# Fitting a nanobody to a Shewanella TraR/DksA regulator

How can a binder cover a surface where oily side chains sit beside charged ones? Burying the first kind is favorable, while burying the second strips away water that must be compensated. This largely helical site on a TraR/DksA family transcriptional regulator from Shewanella presents both.

Target: MAINTSAELSDEQLAFLQKLLNDELRKVNGNIDQLEAQTEATSKCSHLDAVDLASQIAAQRAAHSVLESQRQQLSEIERAMARLKVGTYGLCEQTGEPIGFERLAVLPWARHTVT

Starting nanobody: QVQLVESGGGLVQAGGSLRLSCAVSGRISSFSVMGWFRQAPGKEREFVATIITRNGATLYADSVKGRFTISRDTAKNMVFLQMNSLKIEDTALYYCAVGENENISRPSDSDEYDYWGQGTQVTVSS

The predicted pose of the binder on its target:
């Protein structure tokens, strides 16, 4: 991994932040796997009366919404990891200025500074 | 009204250990940061350690890295500071603090913390 001195992050700080990103990646992937398994199990129950059908549709919509949120978070994490590989991690996508280590410790996939 | 009560301070010989506890009257899962600060006589209050609630990451002042460990017990609404290899320089009044702001940028900045305890004295003798 290349050192990115323009972001003002040391090797130790980068390793710390990469660990946070990897930990979050594992959590999100696990959540997605769980939700996909739950959604598949629910969809196999196709023998319904009218009350059961309404309840099942509501539950599937709620689960789909959570799954979409987790996939969006996965996309943000993967974007941050790609920026690590190309050496632009930690730079504000709008201004090019350093985001800052402590801000990234709070939100490792942050794209912008806090003004 | 959130209240924080520190305990576990006292007199200890250099090289010794102490464990500080902080009882929080609210649910600690509701705060974005939970940390410890200290103030020695005649000096400004300084950052010691913090936990970021969302990801569990811990941050430490350079002066205490490797010697102090912050932890939490969500079920008991408690925050802890394990202090090992204590030095005379660690003598201070230790404060527990929590913050509610979810959009924090500097967990080491005391301005990020909304509620503070009254402190517990730690005195390290040689």
């Amino acid at each position: 991994m290349a050192i990115n001195t323009s972001a003002e992050l040391s090797d130790e700080q980068l390793a710390f932040l990469q660990k946070l990103l990897n930990d979050e990646l594992r959590k999100v992937n696990g959540n997605i796997d769980q939700l996909e398994a739950q959604t598949e199990a629910t969809s196999k129950c196709s023998h319904l009366d009218a009350v059961d059908l309404a309840s099942q549709i509501a539950a599937q919509r709620a689960a789909h919404s959570v799954l979409e949120s987790q996939r969006q978070q996965l996309s943000e994490i993967e974007r941050a990891m790609a920026r690590l590989k190309v050496g632009t991690y930690g730079l504000c996508e709008q201004t090019g200025e350093p985001i800052g280590f402590e801000r990234l410790a709070v939100l490792p996939w942050a794209r912008h500074t806090v003004t | 009204q959130v209240q924080l009560v520190e305990s576990g301070g006292g007199l200890v010989q250099a090289g010794g250990s102490l464990r500080l506890s902080c009882a929080v009257s609210g649910r600690i899962s509701s705060f974005s940061v939970m940390g410890w600060f200290r103030q020695a006589p005649g000096k400004e209050r300084e950052f010691v350690a913090t936990i970021i609630t969302r990801n569990g990451a811990t941050l430490y002042a350079d002066s205490v890295k490797g010697r102090f460990t912050i932890s939490r017990d969500t079920a008991k609404n408690m925050v802890f500071l394990q202090m090992n290899s204590l030095k005379i320089e660690d003598t201070a009044l230790y404060y527990c603090a929590v913050g509610e702001n979810e959009n924090i940028s500097r967990p080491s900045d005391s301005d990020e913390y909304d509620y503070w305890g009254q402190g517990t004295q730690v005195t390290v003798s040689s």

Numbering is sequential along each chain, not by an antibody scheme. Initially, the binder's CDR2 loop covers target F16, L20, F101, A105 and V106, while CDR3 hydrogen-bonds to target E102 and R103. Nothing here has been made or tested; all structures and outcomes are computed. Each mutant is compared with the parent sequence, the best design so far.

## Mutant 1

Q: Does R to K at position 106 make binding worse?

A: No, it is predicted to be better. This CDR3 residue trades a salt bridge with target E102 for packing against it. Both side chains are positive, and the contacts do not explain the gain. K106 is kept.

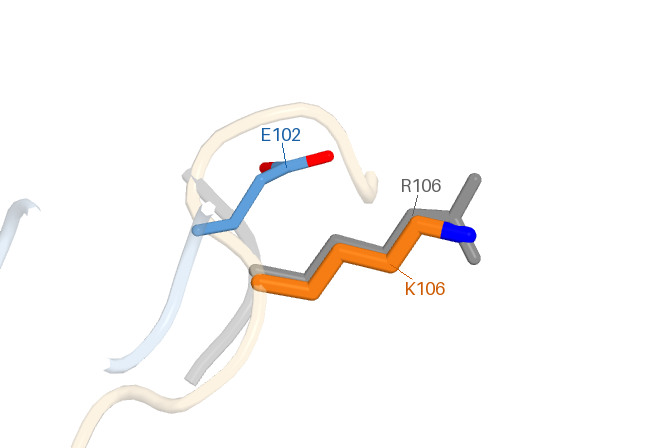
R to K at position 106 beside target E102, with the old side chain gray, the new orange and the target blue. In every panel, a dashed line is a polar contact in that particular model; the text goes by what most predictions agree on, which may be fewer bonds.

## Mutant 2

Q: What would you expect from R to H at position 54, L to V at 59 and S to M at 105?

A: Expect much weaker binding. No reliable pose emerges. In the parent sequence, R54 pairs with target E24, and L59 rests against target F16, F101 and A105. Shorter replacements may not reach, though no edit is isolated.

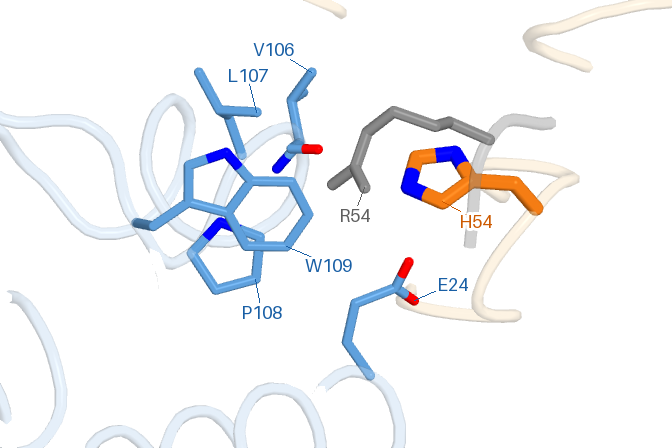
R to H at position 54 near target E24, V106 and W109.

## Mutant 3

Q: Claim: N to L at position 103 leaves binding about equal. True or false?

A: False; predicted binding is far worse. Leucine's side chain cannot replace asparagine's hydrogen bond to target R103, and neighboring binder I104 loses its backbone bond there too. Asparagine probably anchors this stretch of CDR3.

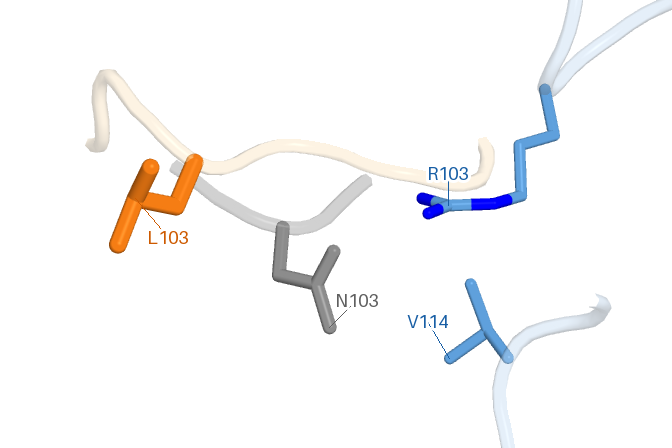
N to L at position 103 near target R103 and V114.

## Mutant 4

Q: Is the mutant with L to F at position 59 a worse binder?

A: Yes, far worse by prediction. Leucine lies against target F16, F101 and A105. An aromatic ring looks chemically suitable, but this mutant cannot be placed confidently, so contacts offer no explanation.

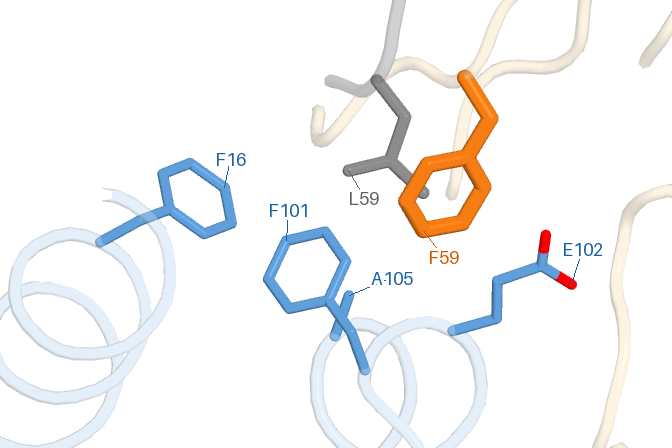
L to F at position 59 near target F16, F101 and A105.

## Mutant 5

Q: What should follow from S to A at position 105 and P to F at 107?

A: Expect stronger binding, probably. Binder A105 keeps serine's backbone bond to target R103. F107 retains proline's contacts with target E102 and V106, reaches target F101 and A105, and bonds to E102 through its backbone. These gains may outweigh CDR2's lost salt bridge to target E24 and hydrogen bond to target A105. Both edits carry forward.

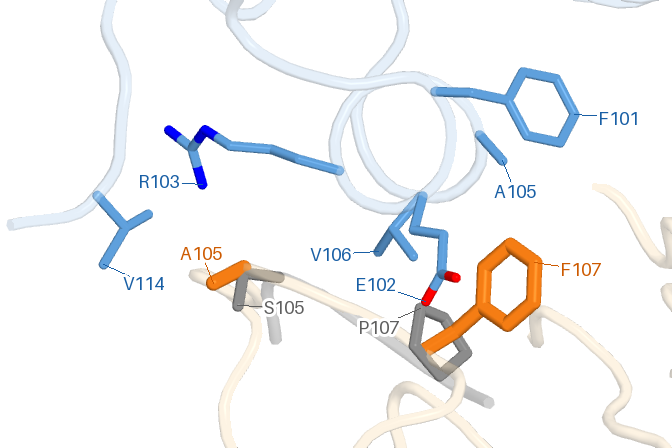
P to F at position 107 and S to A at 105 near target F101, E102 and R103.

## Mutant 6

Q: True or false: binding stays similar with A to V at position 105, F to Y at 107 and S to F at 108?

A: False; modelled binding is much worse, with no dependable pose. All three edits enlarge CDR3 beside target E102 and R103, and one removes the binder's S108 hydroxyl, which bonds to that glutamate. Crowding or the missing bond could be responsible.

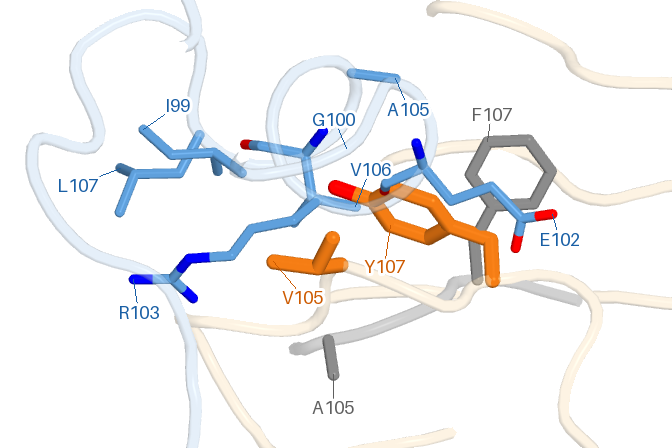
A to V at position 105 and F to Y at 107, laid onto the earlier pose near target E102, R103 and V106.

## Mutant 7

Q: Do N to S at position 55, A to K at 57 and D to M at 109 weaken binding?

A: Yes, greatly, by prediction. The pose is uncertain. Binder N55 and A57 previously lie by target L20, while D109 grazes target E102. A charged lysine may suit the oily patch poorly, but its effect is not separable.

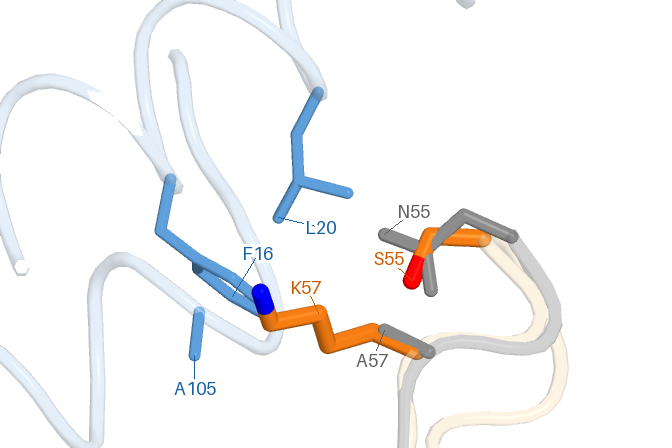
A to K at position 57 and N to S at 55, laid onto the earlier pose near target F16 and L20.

## Mutant 8

Q: What would you expect from M to L at position 34, L to F at 59 and G to I at 99?

A: Expect stronger binding. Binder F59 covers target F16, F101 and A105. Binder V33, A57 and E102 gain packing, while F107 leaves its hydrophobic partners. Neither L34 nor I99 steadily touches the target. Since F59 alone fares badly in mutant 4, these edits or those from mutant 5 may help accommodate it. All three are kept.

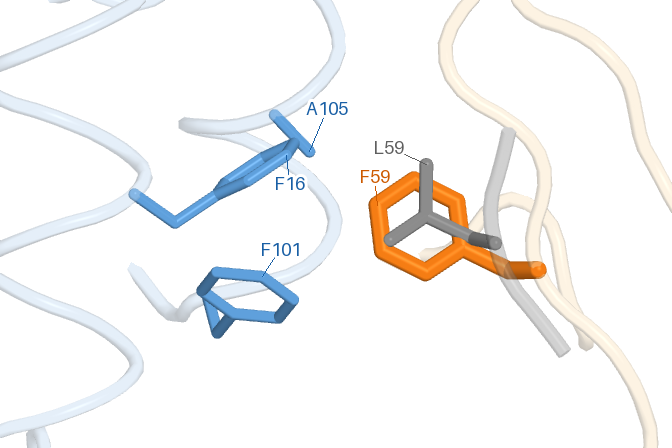
L to F at position 59 beside target F16, F101 and A105.

## Mutant 9

Q: Claim: V to P at position 33 and A to P at 105 hardly change binding. True or false?

A: False; computed binding is far worse. Binder position 33 now only brushes target V106, and position 105 loses target R103 and V114. Proline lacks an amide hydrogen and restricts the backbone, plausibly disrupting the pairing with R103.

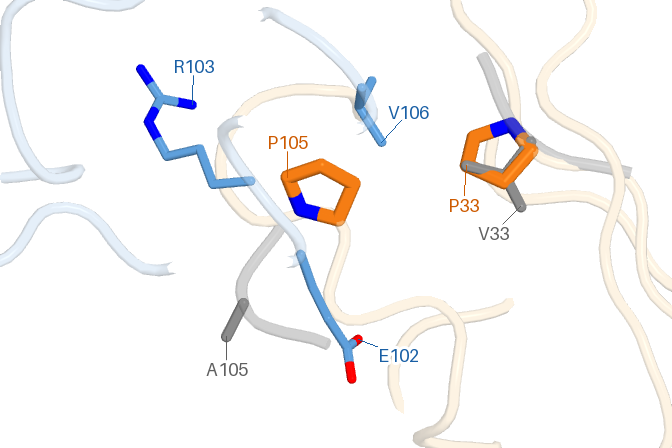
A to P at position 105 and V to P at 33 near target R103 and V106, with the old binder laid onto the new pose.

## Mutant 10

Q: Is binding worse with R to M at position 54 and I to Y at 104?

A: Yes, it is predicted to be far worse. Binder M54 still touches target W109 but lacks arginine's bond to the target's V106 backbone. Y104 adds packing against target R103, yet binder N103 and A105 lose their bonds to it. New hydrogen bonds elsewhere apparently do not compensate.

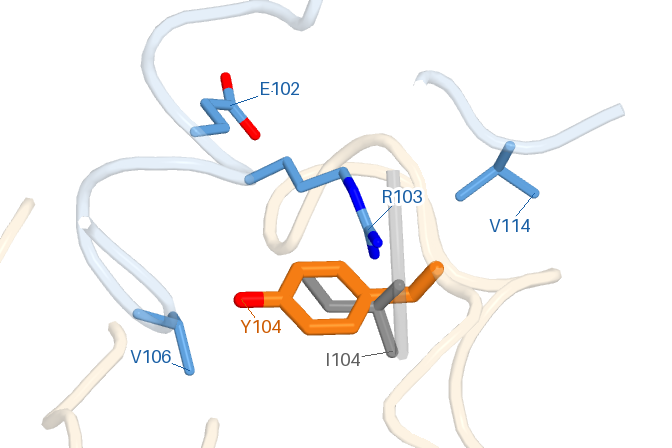
I to Y at position 104 near target R103 and V106.

## Mutant 11

Q: What should I to F at position 52 and I to Y at 104 do?

A: Expect much weaker binding, with no credible pose. Both binder isoleucines meet target V106, and I52 also meets target A105. Two aromatic rings may overfill this shared space.

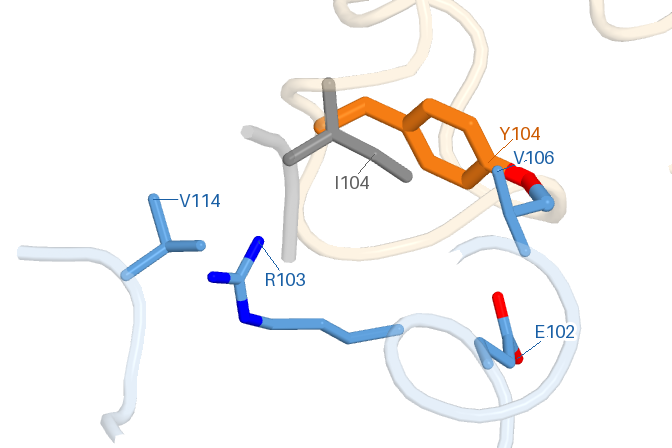
I to Y at position 104 beside target R103, V106 and V114.

## Mutant 12

Q: True or false: S to A at position 32, N to S at 103 and A to V at 105 leave binding comparable?

A: False; predicted binding is worse. Binder V105 preserves alanine's contacts, and position 32 loses only a glancing one. The shorter S103 no longer hydrogen-bonds to target R103, a likely contributor given mutant 3.

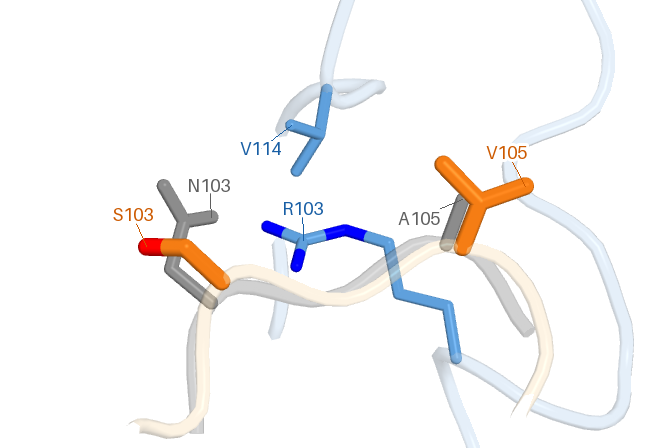
A to V at position 105 and N to S at 103 near target R103 and V114.

## Mutant 13

Q: Does F to S at position 107 weaken binding?

A: Yes, sharply, in the model. Serine adds a side-chain hydrogen bond to target E102 but gives up packing there. Binder V33 and F59 also lose target V106 and F16 respectively, suggesting that the ring helps seat the wider interface.

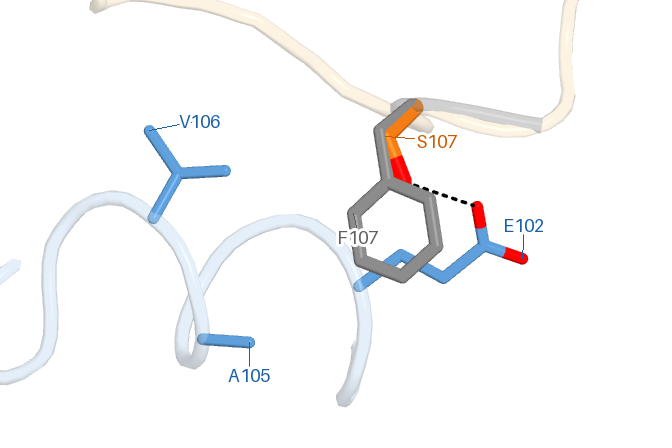
F to S at position 107 near target E102, A105 and V106.

## Mutant 14

Q: What would you expect from F to K at position 107?

A: Expect far weaker binding. Lysine could in principle pair with target E102, but no trustworthy pose appears. A flexible, charged chain presumably cannot replace the ring's packing against that glutamate.

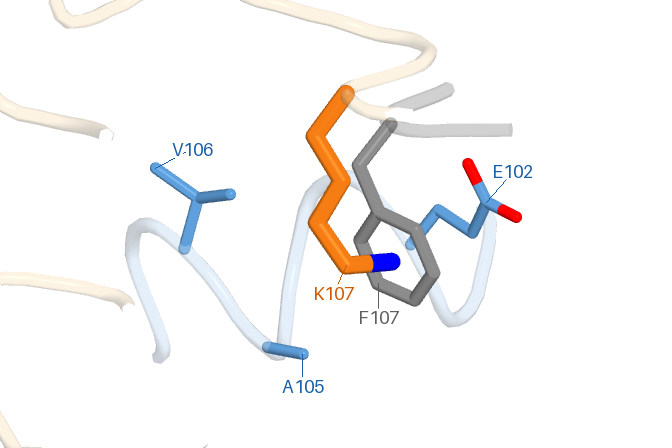
F to K at position 107 near target E102, A105 and V106.

## Mutant 15

Q: Claim: A to P at position 57, F to V at 107 and S to H at 108 give about equal binding. True or false?

A: False; modelled binding is far worse. Binder P57 still meets target F16, and V107 and H108 still meet target E102. However, backbone bonds from binder positions 105 and 108 vanish, as does the V33 and F59 packing lost in mutant 13. The missing ring may again contribute.

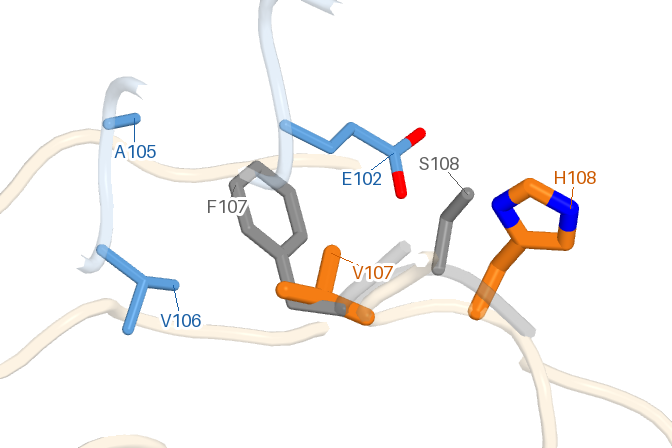
F to V at position 107 and S to H at 108 near target E102 and V106.

## Mutant 16

Q: Is binding worse with I to M at position 52 and S to E at 108?

A: Yes, far worse by prediction, and the pose is unresolved. Glutamate replaces a hydroxyl bonded to target E102, so repulsion is plausible. Methionine may also fit target A105 and V106 less snugly than isoleucine.

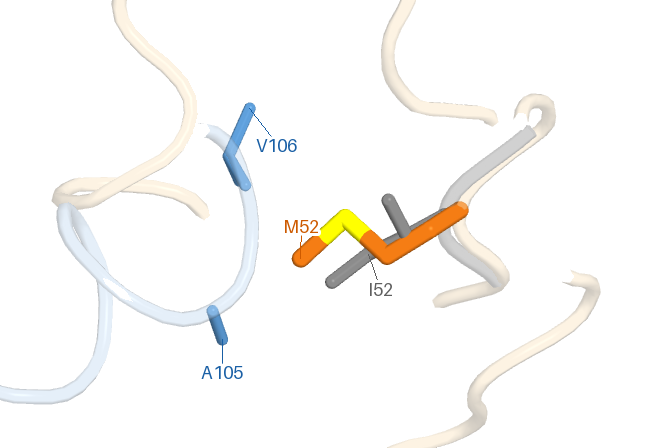
I to M at position 52, laid onto the earlier pose near target A105 and V106.

## What this target wants

Mutant 8 is the best design, predicted to bind far better than the start, with a confidently modelled interface. It carries L34, F59, I99, A105, K106 and F107.

Final sequence: QVQLVESGGGLVQAGGSLRLSCAVSGRISSFSVLGWFRQAPGKEREFVATIITRNGATFYADSVKGRFTISRDTAKNMVFLQMNSLKIEDTALYYCAVIENENIAKFSDSDEYDYWGQGTQVTVSS

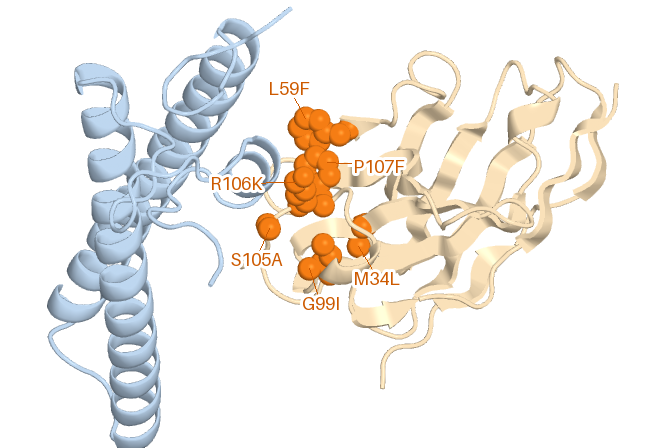
The final complex, with the target pale blue, the binder pale orange and side chains differing from the start as orange spheres.

In CDR2, the predictions favor hydrophobic cover: branched I52 against target A105 and V106, small A57 beside target F16, and F59 against target F16 and F101, although that ring succeeds only alongside other edits. Binder R54 supplies a hydrogen bond to the target backbone.

In CDR3, they favor polar N103 and the backbones of I104 and small A105 holding target R103, with K106, aromatic F107 and the S108 hydroxyl surrounding target E102.

They disfavor leucine at binder position 103 and serine or lysine at 107. Combined edits also caution against proline at 105, aromatics at 52 and 104, and bulky or acidic residues at 108. Overall, they favor packing and hydrogen bonds that fit together, and the best design has no salt bridge to the target.